# Designing an antibody Fv against a Paenibacillus SMI1/KNR4 family protein

The target is an SMI1/KNR4 family protein from Paenibacillus: MQWDQVFDEIYERKEGVGQEELTDFTRVWNVQLSDLEIQDIQNRLVQLFKSPPFDPTLWRLPQKDLPLSYLDFLRYSDGGEFQTGDRYFQFFSIHELREYNLAYEFPEYMEGCISFGMDGAGNHYIFDMREPMRNHEYPIIAAHSGDLDYSGSIRVADSFLELCEERTSLDDLREKIESNT

Starting Fv, with heavy (HC) and light (LC) chains each numbered sequentially: VH: EVQLQESGPSLVKPSQTLSLTCSVTGDSITSYALSWIRKFPGNKLEYMGYILDNGVTNYHPSLKSRISITRDTSKNQYYLQLNSVTTEDTATYYCASNGREVWGAGTTVTVSS VL: DIVLTQSPATLSVTPGDSVSLSCRASQSVRNYLHWYQQKSHESPRLLIKYVSELLSGIPSRFSGSGSGTDFTLSINSVETEDFGMYFCQQSYGKTITFGGGTKLEIK

Structure prediction before any mutation:
Amino acid sequence: MQWDQVFDEIYERKEGVGQEELTDFTRVWNVQLSDLEIQDIQNRLVQLFKSPPFDPTLWRLPQKDLPLSYLDFLRYSDGGEFQTGDRYFQFFSIHELREYNLAYEFPEYMEGCISFGMDGAGNHYIFDMREPMRNHEYPIIAAHSGDLDYSGSIRVADSFLELCEERTSLDDLREKIESNT
Amino acid sequence: EVQLQESGPSLVKPSQTLSLTCSVTGDSITSYALSWIRKFPGNKLEYMGYILDNGVTNYHPSLKSRISITRDTSKNQYYLQLNSVTTEDTATYYCASNGREVWGAGTTVTVSS
Amino acid sequence: DIVLTQSPATLSVTPGDSVSLSCRASQSVRNYLHWYQQKSHESPRLLIKYVSELLSGIPSRFSGSGSGTDFTLSINSVETEDFGMYFCQQSYGKTITFGGGTKLEIK
């Protein structure tokens, strides 16, 4: 894939992930939370007055494979900052994906999905792994970090590549969807 | 002992960007969240959002694309940016540590033409 | 958002009186309700967390009770240093919200 030709602007392209490191990442990104991870998360949640009721011993990341077009992108850039038309992307690195999903509390609010980036306005780009994988891809939905909820989320693409090629900002897309329903 | 102090302009014109700084002195709070809260005329408090020590942010949905919370660990400072302000953003702005057990003194911002 | 309604809006008392301040939630917040005090020209101060847990250094004349949707902050024998604003705050919902406050004033 020629990723340089997908985006209108490349604000920050990072060195791509080597194949060996990428293979290791695909095996570990969604493993069960360690006791140390649970302790760190619990301490933060107590300090935020979220624990109770939140119980990170129950948190699970999706036990699914990551989509192929996303893995291909990671070979090109380990996250980074991009723009297509009015659509802005801040993609997570392989070292941030797990940590940020736990820190944004996705296992609590939207179990069965994984966020892989944001639009700089608080909206997350999310693989909806509740859906079956089709052609090695997942549908992509969007939700705001302050209101993570499936019922308030919107469908924005059928693959990672389609997401990157679309030109309409998430906020404009949300407005368009609301006006048609 | 941790101390927090807000600073920034006291007057901002409508449609401009409000930029505030929270300076942290004393013990480090790098393992904690820092929150921004504002108090409107009439004594209503609104929780605006927080930033974690790893840079992860959480914003109140009503502020959506207008709000940005960032930090500079080398200066031990945290920043609030609120875009496209209106007179309804006139408030006293506070930063507060985890659990809101330590608050800054607050800074009053008036949005007026 | 979960709306917290505090009553009364203003409570005028003489030092030595005992008072109760009400906070009512639009839906259950279980025990995830906290109380703040804000005196004139000061920042808010956390008094009570989780309905009834007094923070260190808070005088024992303050107490909290309630659960679900109805909560009370009680002050036994109000002192002159207690006058000011009192806010409840919930942490059960997706977003943190505050009540509109009760002003405790002398008279």

All structures and binding effects here are computed predictions, not measurements.

## CDR-H1, CDR-H2 and the light-chain loops

Design 1. Where does HC S31E with LC S91I land relative to the starting sequence?

Result: Below it in predicted binding, so the start remains the parent sequence, the best design so far. LC S91 hydrogen-bonds to the backbone of target F49. Isoleucine keeps the packing on that residue but loses the bond, a plausible cost despite new backbone hydrogen bonds from LC I91 to target K50 and HC E31 to target Q47.

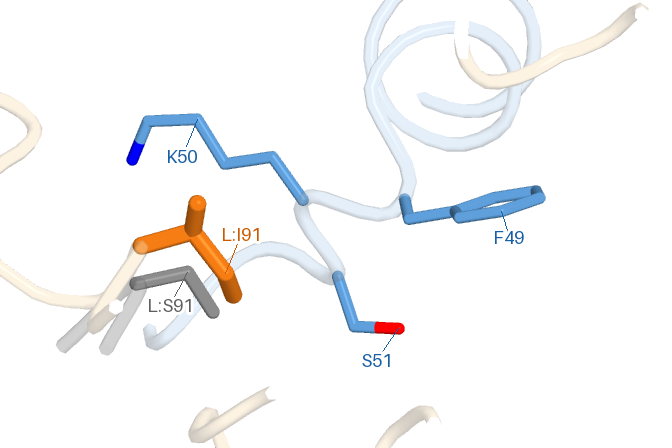
LC S91I beside target F49, K50 and S51, with the old side chain gray, the new one orange and target residues blue. Dashes in these pictures mark polar contacts in a single prediction; a bond that most other predictions lack is treated as absent in the text.

Design 2. Is HC L52K with HC Y59R likely to make the binder stickier?

Result: No, it is predicted to be far less sticky. In the parent sequence, HC L52 grazes target R44, L48 and A103, while HC Y59 rests against target G122. The variant cannot be placed reliably, so its contacts are unknown, but lysine may be unwelcome between an arginine and nonpolar side chains.

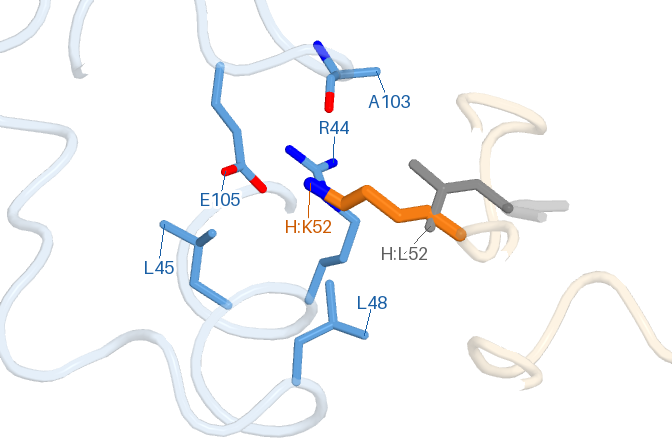
HC L52K overlaid on the parent's pose, near target R44, L48 and A103.

Design 3. What do HC Y59I and LC Y32H do to binding?

Result: Nothing notable; predicted binding holds steady and the parent sequence stays. HC I59 trades packing on target G122 for glancing contact with target H144 to G146. LC H32 still lies against target P53, and exchanges packing on target P52 for a hydrogen bond to its backbone. Neither tyrosine appears indispensable.

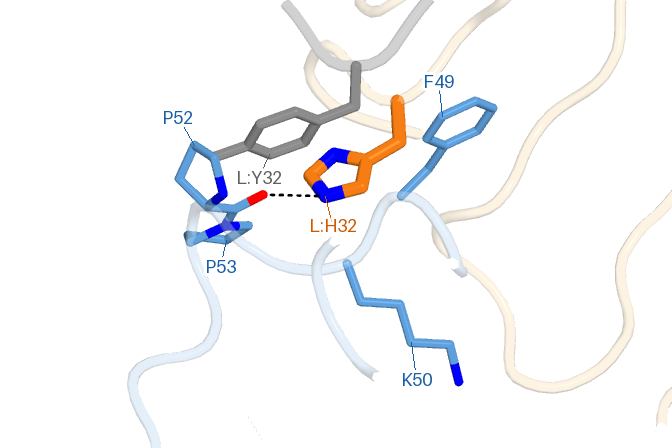
LC Y32H with target F49, K50, P52 and P53.

Design 4. Verdict on HC L52N with HC Y59N?

Result: Strongly detrimental in the prediction, with no dependable bound arrangement. Small polar amides replace the leucine near target L48 and the ring against target G122. Since isoleucine is tolerated at HC 59, one or both sites may need nonpolar bulk.

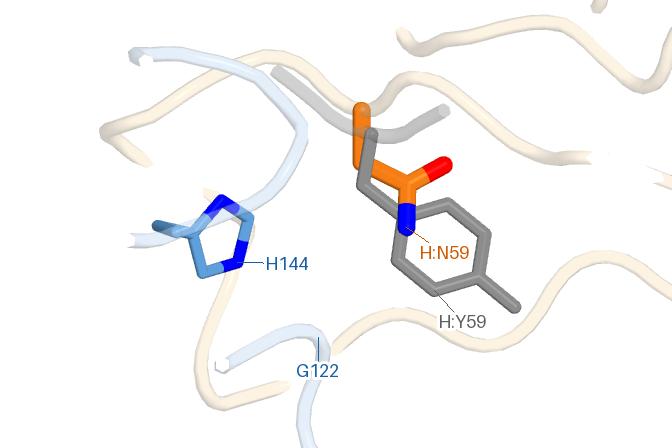
HC Y59N overlaid on the parent's pose, near target G122 and H144.

Design 5. Do HC V56I and LC K94H strengthen the binder's hold?

Result: No, predicted binding gets weaker. HC I56 touches target Y100, A103 and Y104 just as valine does. LC H94 keeps contact with target Y109 and adds packing and a hydrogen bond at target L148, but gives up lysine's salt bridges to target D147 and D149. Histidine is mostly uncharged, so the lost positive charge is a likely cause.

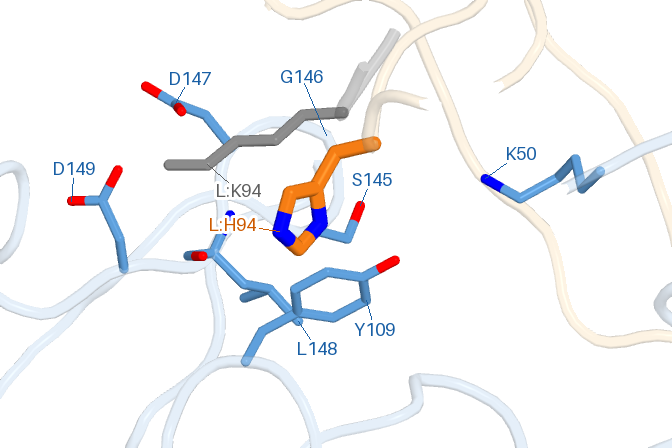
LC K94H among target Y109, D147, L148 and D149.

Design 6. Is LC Y92K with LC K94R a neutral change for binding?

Result: No, it is predicted to be beneficial, and both mutations enter the parent sequence. LC 92 moves from target P53 to F54 and gains a backbone hydrogen bond to target Y109. LC R94 forms a salt bridge with target E105 in place of D147 and D149, hydrogen-bonds to the backbones of target Y104 and S145, and lies against target Y109, G146 and L148. Arginine's broad, charged tip can serve several partners, which may outweigh the like charge of nearby target K50, though neither mutation is tested alone.

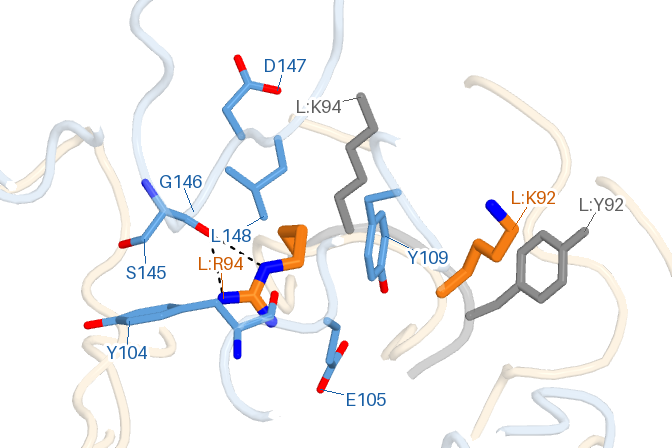
LC K94R and LC Y92K with target Y104, E105, Y109 and S145 to L148.

## Around target R44 to F54

Design 7. Where does HC Y32N land relative to the parent sequence?

Result: Below it in predicted binding. Asparagine sits closer to target Q47 than tyrosine does, but neighboring HC A33 loses its packing and backbone hydrogen bond there, and HC D53 loses its salt bridge to target R44. These indirect losses probably outweigh the local gain.

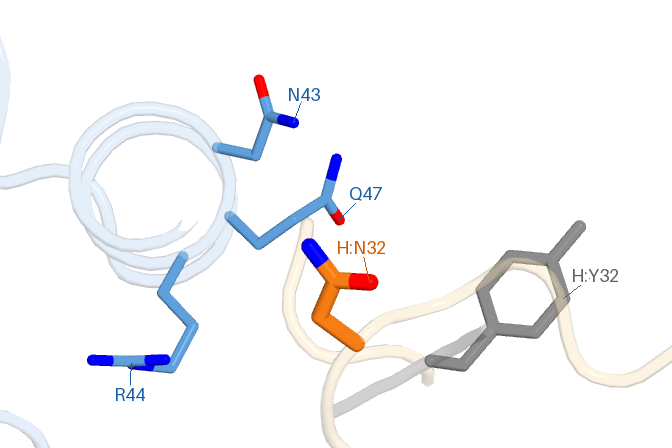
HC Y32N beside target N43, R44 and Q47.

Design 8. Are HC Y50I and LC Y32M likely to make the binder stickier?

Result: No, the prediction is far less sticky, and no trustworthy pose emerges. In the parent sequence, HC Y50 covers target L48, while LC Y32 spreads across target K50 and P52 to F54, with hydrogen bonds to that loop's backbone. Both rings go at once, so the loss cannot be pinned on either.

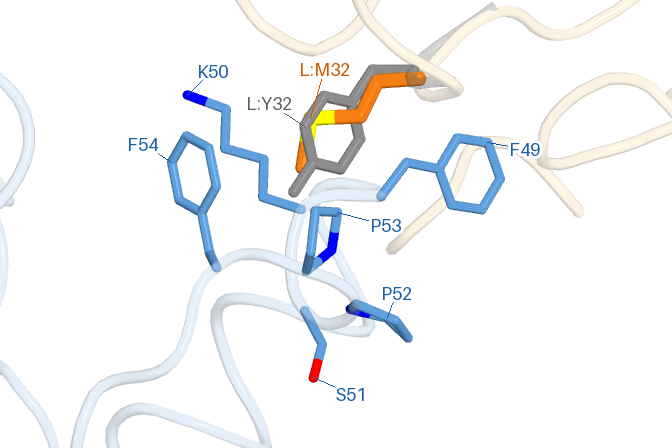
LC Y32M overlaid on the parent's pose, along target F49 to F54.

Design 9. What does HC A33V do to binding?

Result: It strengthens predicted binding and joins the parent sequence. Valine keeps alanine's packing and backbone hydrogen bond at target Q47 and also reaches target R44 and L48. Its two extra methyl groups seem to fill spare room against this helix, although LC Y32 gives up some contact with target P52 and F54.

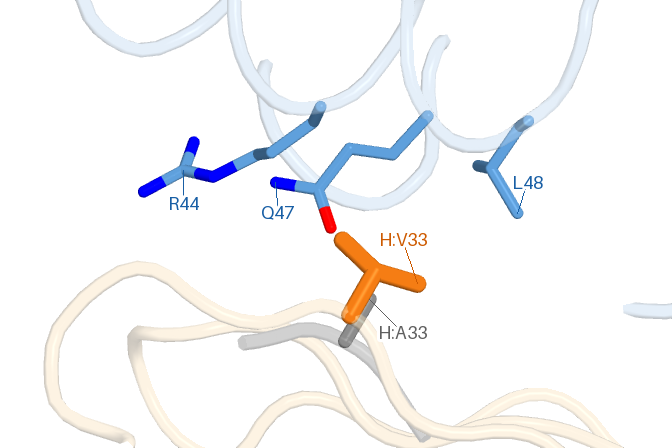
HC A33V facing target R44, Q47 and L48.

Design 10. Verdict on HC Y32A?

Result: Neutral in the prediction, and it is not carried forward. Tyrosine only brushes target Q47, whereas alanine touches target N43 and R44 and makes a backbone hydrogen bond to target Q47. The ring looks dispensable here, so the setback with HC Y32N may reflect asparagine itself or the different parent sequence.

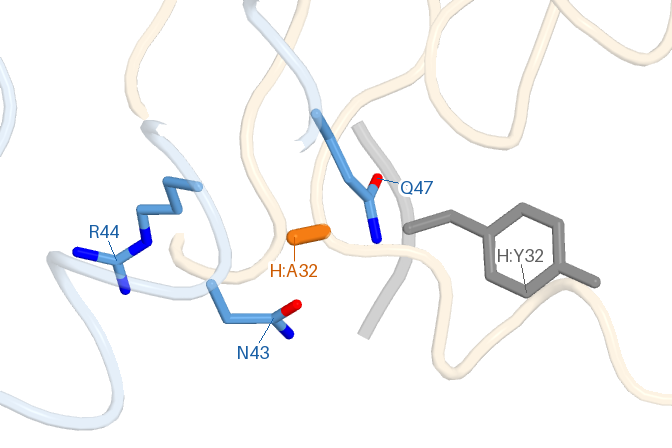
HC Y32A beside target N43, R44 and Q47.

Design 11. Does HC G99R strengthen the binder's hold?

Result: No, predicted binding gets weaker. This CDR-H3 glycine scarcely meets target Q47 and F49, while arginine presses against both and against target V46. The added contacts do not explain the decline; the loop may need glycine's small size or flexibility.

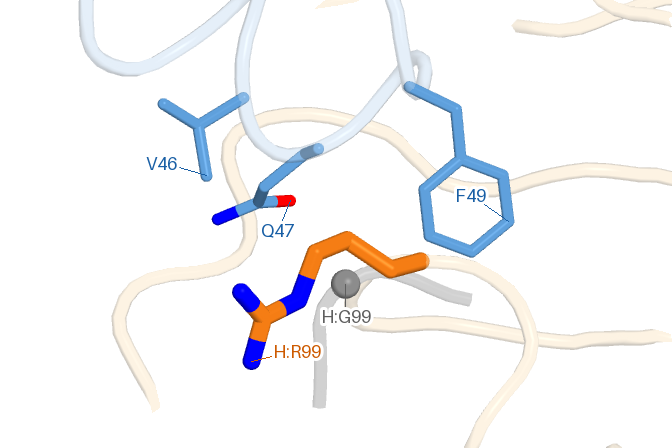
HC G99R with target V46, Q47 and F49.

## CDR-H2, CDR-L1 and neighboring loops

Design 12. Is HC Y50Q with HC N58H a neutral change for binding?

Result: No, it is predicted to be detrimental. HC Q50 retains little of tyrosine's contact with target L48. HC H58 swaps asparagine's hydrogen bonds to target S145 and G146 for one to the backbone of target A103, plus contact with target E105. The binder shifts, and HC V33 loses its grip on target Q47. Either mutation could be responsible.

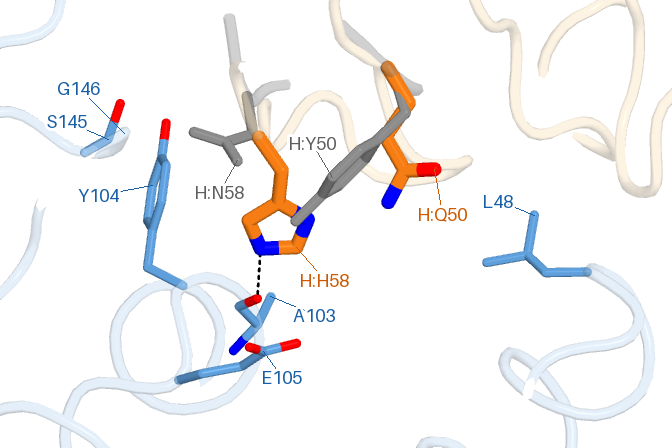
HC N58H and HC Y50Q with target L48, A103, E105, S145 and G146.

Design 13. Where does HC T57A with LC Y32L land relative to the parent sequence?

Result: Above it in predicted binding, making this the new parent sequence. HC 57 goes from marginal contact with target Y104 to a backbone hydrogen bond. LC L32 preserves tyrosine's packing on target K50, P53 and F54, and LC R30 now meets target P53. Smaller side chains may let both loops settle closer, but their separate contributions are unknown.

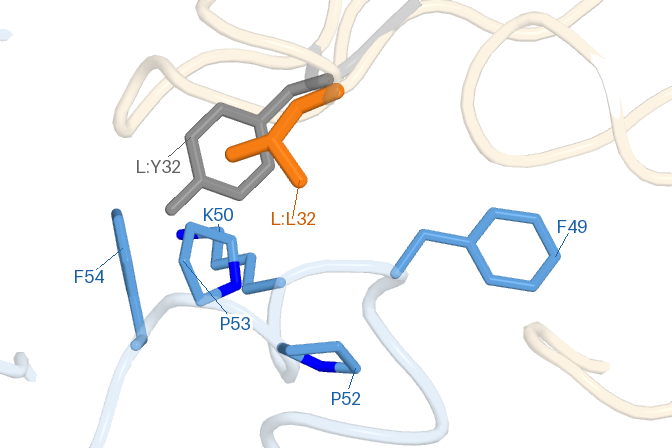
LC Y32L beside target K50, P53 and F54.

Design 14. Is LC R30I likely to make the binder stickier?

Result: No, it is expected to be far less sticky. Arginine lies against target P53, whereas the shorter isoleucine finds no lasting partner. Reach or charge may matter, although one lost contact hardly explains so large a drop.

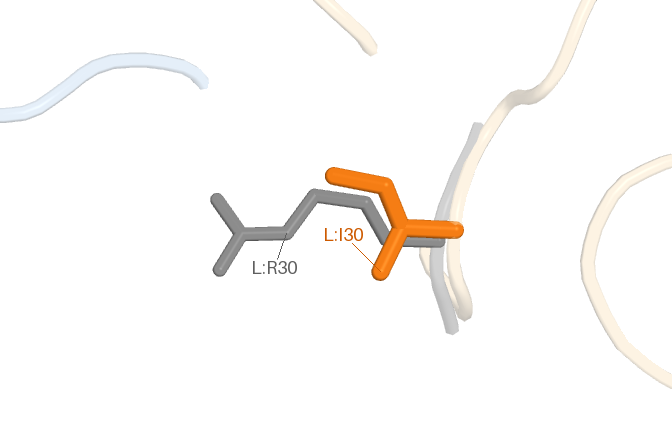
LC R30I, with the parent binder overlaid on the variant's pose and no target residue close enough to draw.

Design 15. What do HC L52W and LC K92L do to binding?

Result: They greatly weaken predicted binding. HC W52 keeps target R44 but trades target A103 for N43. LC L92 retains the backbone hydrogen bond to target Y109 and touches target F54, while LC L32 loses target K50 and F54. Tryptophan may be too bulky, or the new leucine may displace LC L32.

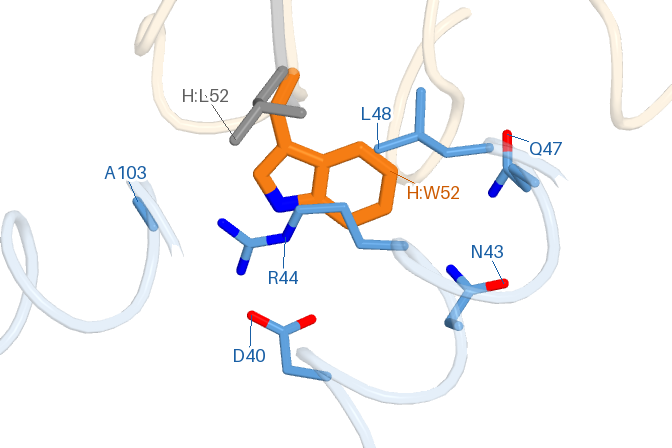
HC L52W among target N43, R44, L48 and A103.

Design 16. Verdict on LC R30Y with LC S91N?

Result: Strongly detrimental in the prediction, leaving the bound geometry uncertain. The mutations replace the arginine on target P53 and the small serine bonded to the backbone of target F49. Earlier designs altering either position also fall behind, so both may contribute.

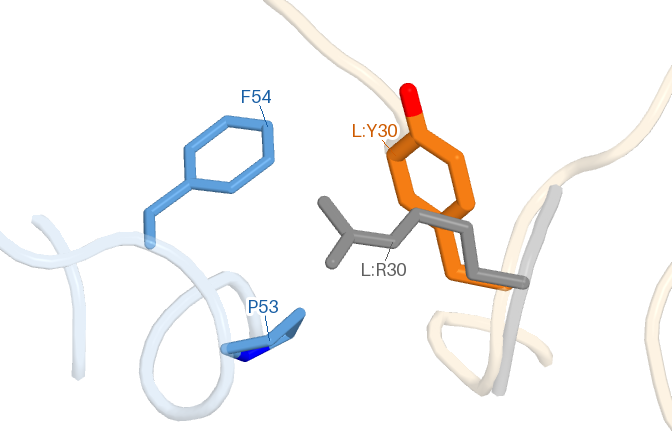
LC R30Y overlaid on the parent's pose, near target P53 and F54.

Design 17. Do HC V33E and HC D53E strengthen the binder's hold?

Result: No, predicted binding gets weaker. HC E33 keeps valine's contacts with target Q47 and L48, but puts a charge beside that leucine. HC E53 retains the salt bridge to target R44, yet its longer side chain approaches the like charge of target D40. Either mismatch could account for the loss.

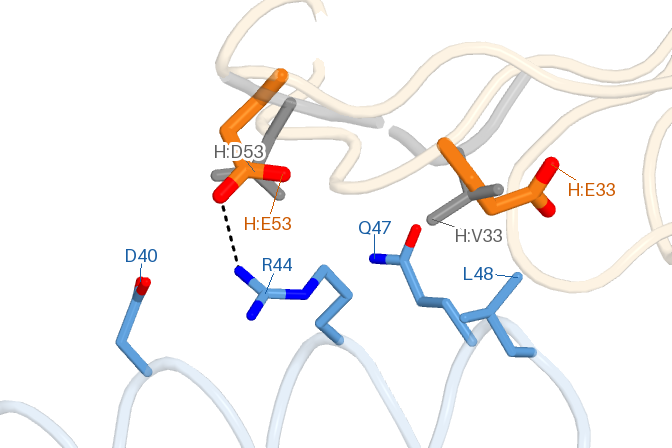
HC V33E and HC D53E with target D40, R44, Q47 and L48.

## The whole interface

Design 13 is the best overall, with predicted binding far better than the start. It carries HC A33V, HC T57A, LC Y32L, LC Y92K and LC K94R.

Its sequence is: VH: EVQLQESGPSLVKPSQTLSLTCSVTGDSITSYVLSWIRKFPGNKLEYMGYILDNGVANYHPSLKSRISITRDTSKNQYYLQLNSVTTEDTATYYCASNGREVWGAGTTVTVSS VL: DIVLTQSPATLSVTPGDSVSLSCRASQSVRNLLHWYQQKSHESPRLLIKYVSELLSGIPSRFSGSGSGTDFTLSINSVETEDFGMYFCQQSKGRTITFGGGTKLEIK

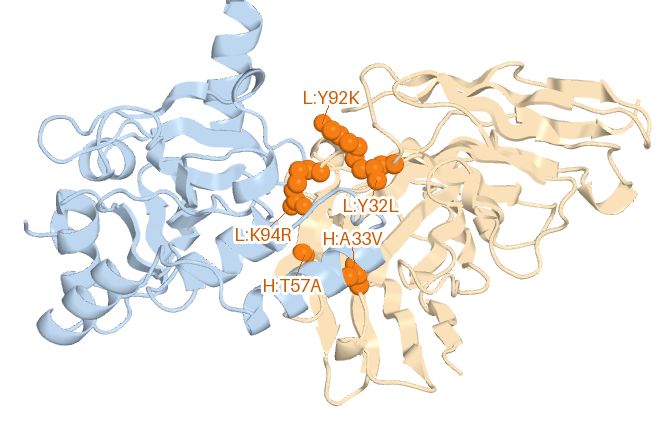
The whole final complex, with the target pale blue, the binder pale orange and side chains that differ from the start as orange spheres.

Along the target helix bearing R44, Q47 and L48, the predictions favor moderate nonpolar side chains: valine at HC 33, the only gain isolated to one mutation, and leucine at HC 52. They also favor keeping HC Y50 over target L48 and the short acidic HC D53 opposite target R44.

On the target loop from F49 to F54, they favor a small hydrogen-bonding serine at LC 91, arginine at LC 30, and a side chain at LC 32 that packs well but need not be aromatic. Around target Y104, E105, Y109 and S145, they favor the charge and hydrogen bonds of LC R94, accompanied by LC K92, a small HC A57 and a polar HC N58.

The predictions argue against HC Y32N, HC G99R and LC R30I individually. On the weaker evidence of paired mutations, they also disfavor charged, polar or very large residues at HC 52, glutamates at HC 33 and 53, histidine at LC 94, and replacing HC Y50 or LC S91. Extra contacts alone do not ensure better predicted binding.